Student: The site on TonB, an energy transducer from Xanthomonadales, features an arginine on a helix, with more arginines around it. The binder is a helical miniprotein.

Target: MPDNPPPEPPPEVADVITDNPEGIAIAPPAPPAPDRGDGPREVAPSVDMSMMRARPPRYPPAMLRRGVQGEVMLRILVSADGRPEKIEVEKSSGHREFDRSAMQAARNWRFNAGVRDGASFAGWALVPVRFTLAD

Starting binder: SEYRRLFEEFKAAYERTGDFNDTAYNYLEGVDDYMDINGASPKQEALLDQLAKVYEYDQDVDALIALGEELAAA

Predicted structure:
Amino acid sequence: MPDNPPPEPPPEVADVITDNPEGIAIAPPAPPAPDRGDGPREVAPSVDMSMMRARPPRYPPAMLRRGVQGEVMLRILVSADGRPEKIEVEKSSGHREFDRSAMQAARNWRFNAGVRDGASFAGWALVPVRFTLAD
Amino acid sequence: SEYRRLFEEFKAAYERTGDFNDTAYNYLEGVDDYMDINGASPKQEALLDQLAKVYEYDQDVDALIALGEELAAA
């Protein structure tokens, strides 16, 4: 199955500050991509924010102890039924611990499948994951 | 050893739950954290790298167990 070209990435994730030591970073995306009037109606795959909020990435203890923050960009092949079929690190945070945590969490998330002309399709989503510490 | 303890904890948790993603992550997190505090030999670091790749790309419990046993014995 040929991969769809990646849609435009979702808006950059704003800091999601948490008071707990498990700091998480995934802001809701900006408003859904607008319907493009010059082509087939298509909505890109996106992360289901309710599931992501229920199952946030864990802040790795070594990173938390050292006060280190970071951001990883995941590239996720979202199935037509909203499940992550393949998870890749598109851009590493520079810290394997953050990258691994984001990948682990993403395996448990659900996604909004891409929709084209009323039918769901499998497609790639870019999901930024930012690890920040509340103070 | 702490590597033995972490490895045995992973195996027991996986046997109880069948949840490779969660239990293998917890194991690797523990190993990473222990090495961060105490340091590791080059062999131990190489084994962690191999464990991490199996977790990240293969999700292969048998491969992880083989490498984990090797790390626990190192």

Tutor: That is target Arg100. All structures and outcomes here are computed, not measured, so whether any design binds is unknown.

Student: With this binder as the template, what about p.Asn21Leu with p.Tyr55Asn? Both original residues lie against target Gln104 and hydrogen-bond to Arg107, and Tyr55 also touches Arg100.

Tutor: The variant is predicted to be strongly deleterious, with no reliable placement on the target. Leucine's side chain cannot hydrogen-bond and asparagine lacks the ring, so either could be responsible.

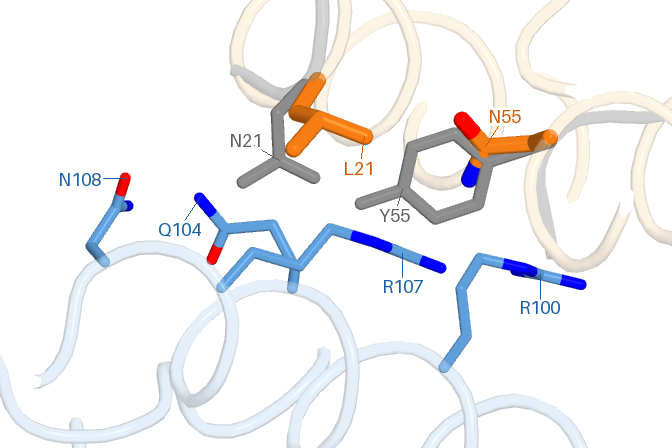
p.Asn21Leu and p.Tyr55Asn on the template's pose near target Gln104 and Arg107, with old side chains gray, new ones orange and target residues blue. Dashes in these pictures mark polar contacts in a single prediction; the text counts only contacts that most of the models share.

Student: And p.Asn21Trp with p.Tyr55Thr, replacing those same contacts?

Tutor: Binding is far less likely, by the model, and the pose is uncertain. Tryptophan may crowd its site, while threonine may be too short.

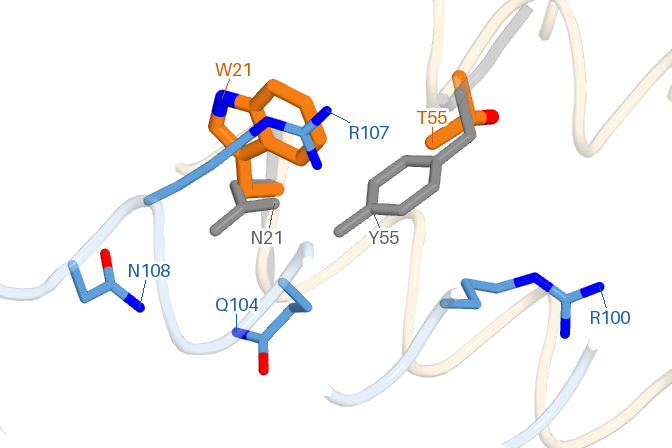
p.Asn21Trp and p.Tyr55Thr on the template's pose near target Gln104 and Arg107.

Student: What about p.Asp49Gln, where the aspartate grazes target Arg96, with p.Tyr55Asp at the ring beside Arg100?

Tutor: That is predicted to be strongly deleterious, with no dependable pose. Charge near arginines may not substitute for a ring's broad surface.

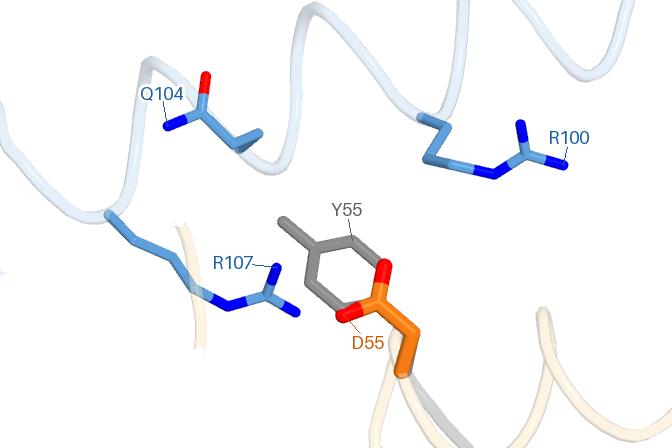
p.Tyr55Asp on the template's pose near target Arg100, Gln104 and Arg107.

Student: Binder Asp22 forms a salt bridge with target Arg58, and Ile37 touches Arg65. How do p.Asp22Arg and p.Ile37Trp fare?

Tutor: The model makes binding much less likely. Trp37 still meets Arg65, but Arg22 only brushes Gln104, and binder Asn26 loses its bond to Arg58. New salt bridges form elsewhere, but a positive charge probably suits this surface poorly.

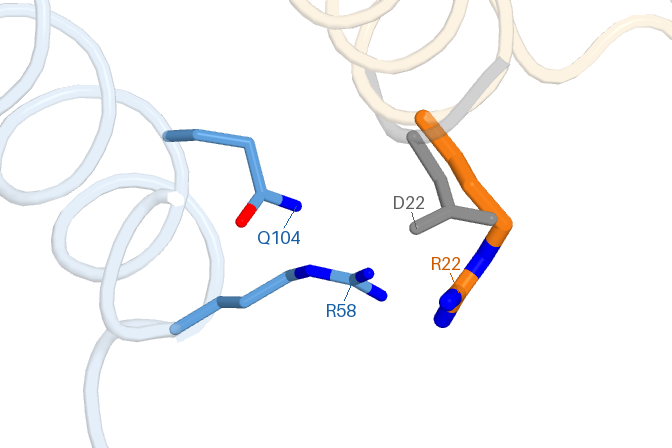
p.Asp22Arg near target Arg58 and Gln104.

Student: Binder Tyr25 nestles among target Arg58, Arg100, Ser101 and Gln104, while Val31 has no consistent contact. What about p.Tyr25Phe with p.Val31Ile?

Tutor: The pair is predicted to be deleterious. Phe25 keeps those neighbours and Ile31 stays clear. Binder Tyr55 loses its bond to Arg107, but the contacts offer no clear explanation.

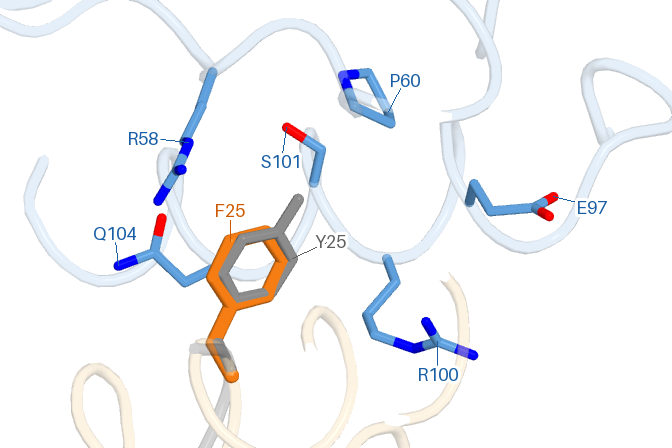
p.Tyr25Phe among target Arg58, Arg100, Ser101 and Gln104.

Student: Binder Leu28 and Tyr55 both rest on target Arg100. What do p.Leu28Gln and p.Tyr55Trp do?

Tutor: They make binding far less likely, by the model, leaving no trustworthy pose. Arginine's hydrocarbon stem may prefer leucine to glutamine, though the larger ring could also interfere.

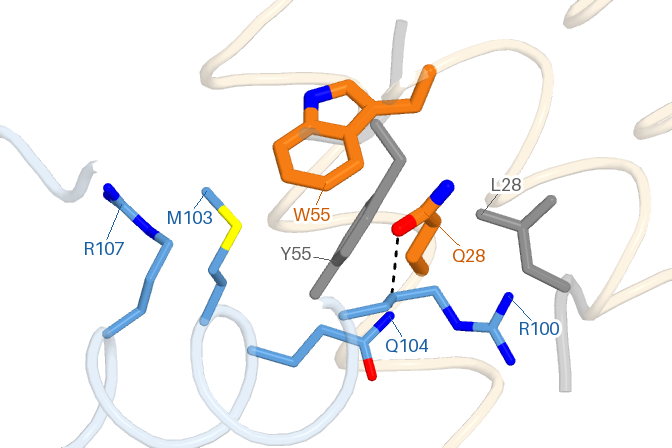
p.Leu28Gln and p.Tyr55Trp near target Arg100, Gln104 and Arg107.

Student: And p.Leu28Phe at that Arg100 contact, with p.Glu56Phe? Binder Glu56 touches target Met103, and its backbone bonds to Arg107.

Tutor: A strongly deleterious effect is predicted, without a settled pose. Either rigid ring might fit badly where a more flexible chain sat.

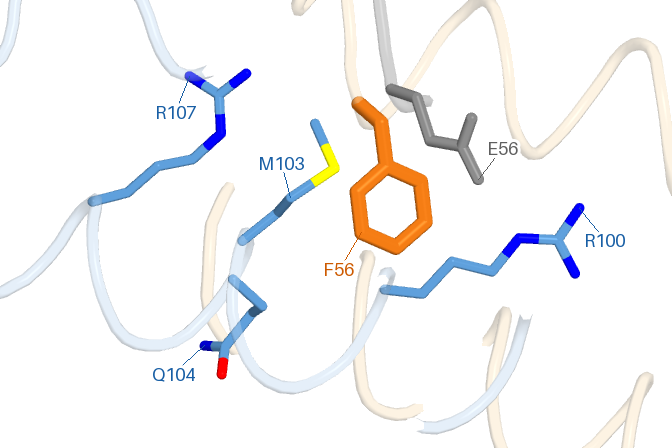
p.Glu56Phe near target Arg100, Met103 and Arg107.

Student: What about p.Tyr25Trp, between target Arg58 and Gln104, with p.Asp49Gly at the edge of Arg96?

Tutor: By the model, this variant is much less likely to bind. Trp25 keeps its neighbours, Gly49's backbone bonds to Arg96, and binder Glu29 pairs with Arg100. Those contacts don't explain it, though glycine can destabilize helices.

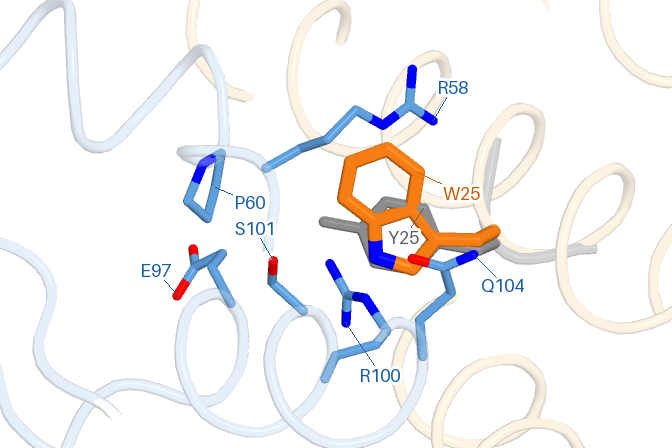
p.Tyr25Trp among target Arg58, Arg100, Ser101 and Gln104.

Student: Suppose p.Tyr55Trp accompanies p.Glu56Met, where both old residues bond to target Arg107?

Tutor: That is predicted to be deleterious. Both new residues touch target Arg100 and Met103, but Trp55 lacks the Arg107 bond. Binder Asp22 and Tyr25 leave Arg58 as Glu29 engages it, suggesting that added bulk shifts the fit.

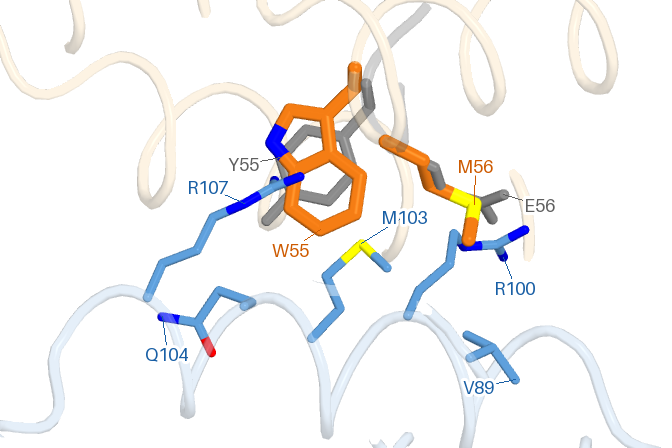
p.Tyr55Trp and p.Glu56Met near target Arg100, Met103 and Arg107.

Student: And p.Leu28Tyr with p.Asp49Gln, which replace the contact with target Arg100 and the glancing one with Arg96?

Tutor: Binding becomes far less likely, by the model, with no clear pose. Tyrosine may be too large, although the other mutation also removes a charge.

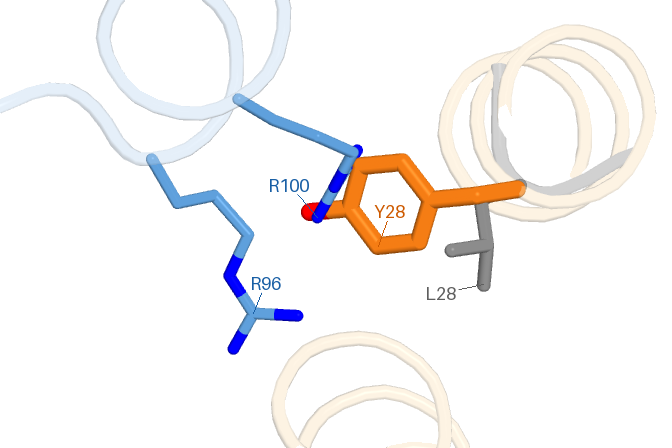
p.Leu28Tyr on the template's pose near target Arg96 and Arg100.

Student: Binder Ala52 just reaches target Arg100, and Glu56 lies on Met103. What about p.Ala52Pro with p.Glu56Asp?

Tutor: The prediction is deleterious. Asp56 forms a salt bridge with Arg100 and Pro52 skims Arg96, but binder Tyr55 loses Gln104 and Arg107. Proline may distort this helix.

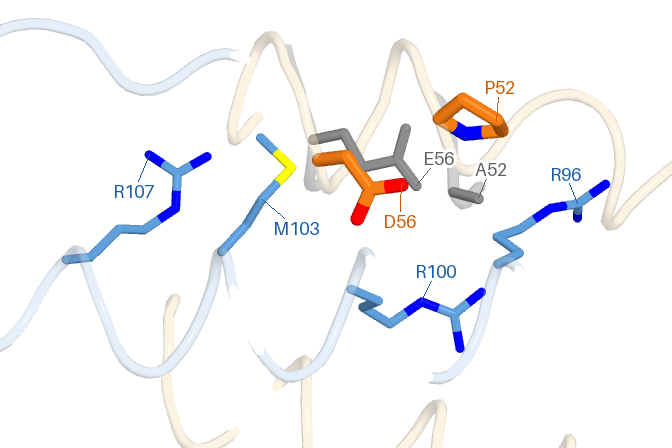
p.Ala52Pro and p.Glu56Asp near target Arg96, Arg100 and Met103.

Student: Binder Asp36 touches target Ala62 and pairs with Arg65 and Arg66. How does p.Asp36His fare alongside p.Leu28Tyr at Arg100?

Tutor: It is predicted to be strongly deleterious, and the placement is unreliable. Histidine gives up the negative charge, but p.Leu28Tyr could equally be responsible.

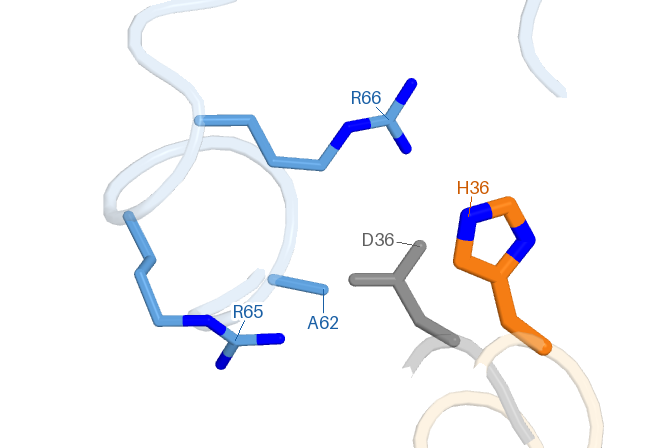
p.Asp36His near target Ala62, Arg65 and Arg66.

Student: What about p.Glu15Asp, away from the target, with p.Tyr55Phe, at the ring that bonds to target Arg107?

Tutor: This variant is predicted to be beneficial, and becomes the template. Phe55 stays against Arg100 and Gln104 without the hydroxyl's bond, suggesting that the ring matters more. Asp15 makes no steady contact, but its contribution cannot be excluded.

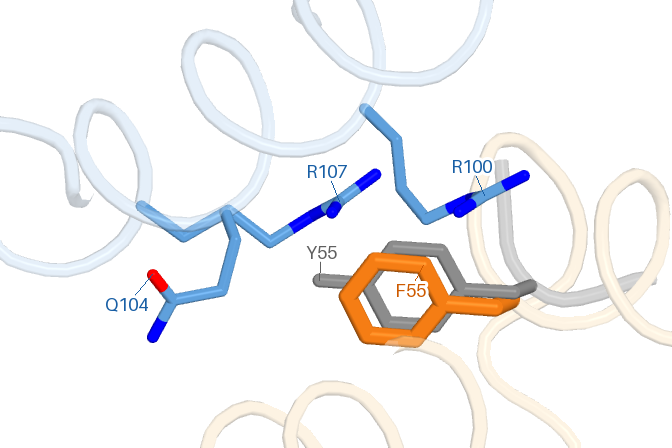
p.Tyr55Phe near target Arg100, Gln104 and Arg107.

Student: In this template, Ala52 grazes target Arg96 and Arg100, while Glu56 pairs with both and touches Met103. What do p.Ala52Asp and p.Glu56Met do?

Tutor: They make binding more likely, by the model, and both carry forward into the template. Asp52 bridges to Arg100, while Met56 lies against target Asp99, Arg100 and Met103. Binder Asp22 gains bonds to Gln104 and Asn108, and Glu45 pairs with Arg96. Plausibly, aspartate takes over the charge pairing while methionine supplies nonpolar contact.

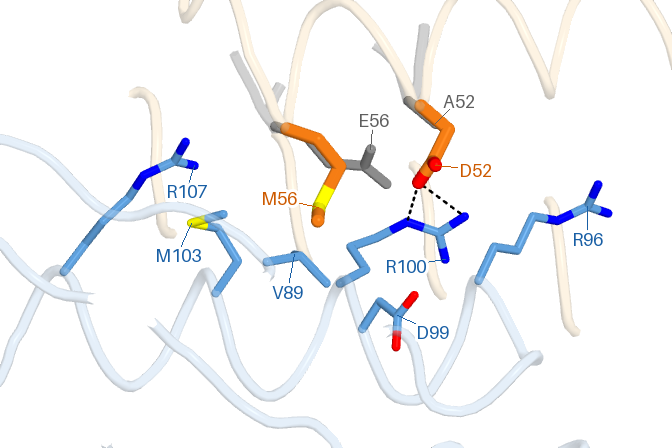
p.Ala52Asp and p.Glu56Met near target Arg96, Asp99, Arg100 and Met103.

Student: And p.Asn21Asp with p.Met56Glu? Asn21 bonds to target Gln104's backbone, and Met56 covers that Met103 patch.

Tutor: A strongly deleterious result is predicted. Asp21 bonds to Gln104 and pairs with Arg107, but the backbone bond disappears, perhaps because aspartate cannot donate it. Glu56 keeps Met103 without reaching Asp99 or Arg100, and binder Asp22 and Glu29 lose bonds too.

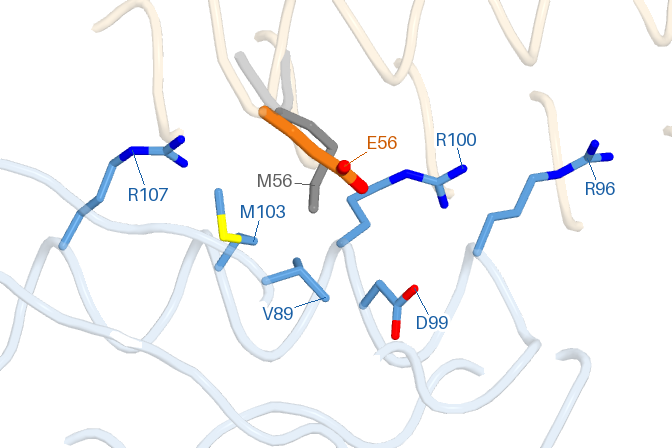
p.Met56Glu near target Asp99, Arg100 and Met103.

Student: What about p.Tyr25Phe, beside target Arg58, with p.Asp32Glu? Binder Asp32 pairs with Arg96 and Arg100, close to the like-charged Glu97.

Tutor: That is predicted to be neutral, so the template stays. Glu32 keeps the same partners, and Phe25 loses only Arg58. The hydroxyl seems dispensable here, though the mutations could offset each other.

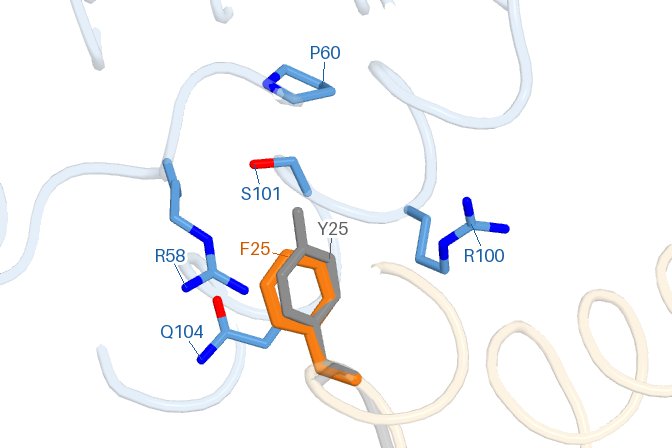
p.Tyr25Phe near target Arg58, Arg100 and Gln104.

Student: Binder Tyr25 and Phe55 both press on target Arg100 and Gln104. How do p.Tyr25Thr and p.Phe55Ser fare?

Tutor: The variant is far less likely to bind, by the model. Thr25 loses Arg58 and Ser101, Ser55 merely brushes Arg107, and binder Asp22 loses its hydrogen bonds. Small side chains probably leave the target helix poorly covered.

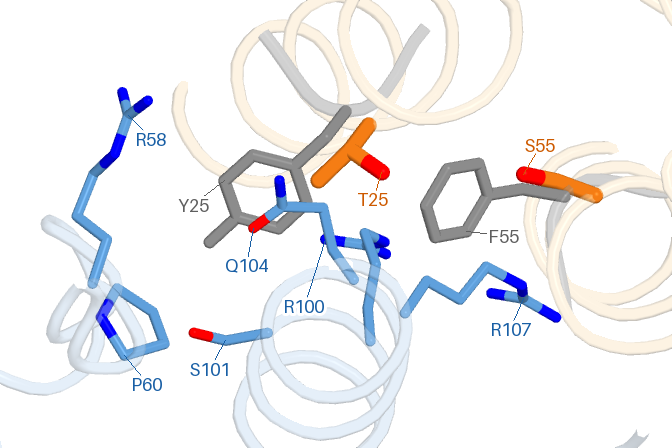
p.Tyr25Thr and p.Phe55Ser near target Arg58, Arg100, Gln104 and Arg107.

Student: Which design is best overall?

Tutor: The template carrying p.Glu15Asp, p.Ala52Asp, p.Tyr55Phe and p.Glu56Met. By the model, it is far more likely to bind than the start, with a confidently placed interface.

Final binder: SEYRRLFEEFKAAYDRTGDFNDTAYNYLEGVDDYMDINGASPKQEALLDQLDKVFMYDQDVDALIALGEELAAA

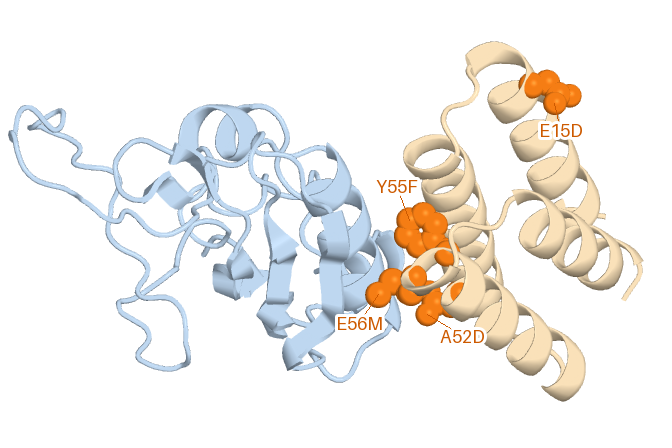
The final complex, with the target pale blue, the binder pale orange and changed side chains as orange spheres.

Student: So what does this target want?

Tutor: The predictions favor nonpolar cover for target Arg100, Met103 and Gln104: tyrosine or phenylalanine at binder position 25, leucine at 28, phenylalanine at 55, and methionine at 56 alongside aspartate at 52. Around that core, binder Asn21 and Asp22 hydrogen-bond to Gln104, and acids meet the arginines: Glu29 with Arg58, Asp33 and Asp36 with Arg65, and Asp32, Glu45 and Asp52 with Arg96 or Arg100.

They disfavor small polar residues at 55, tryptophan at 25 or 55, rings at 28, replacing Asn21, a positive charge at 22, and proline or glycine within the helix. Because the mutations come in pairs, each preference is an inference, and an added salt bridge alone does not guarantee a better prediction.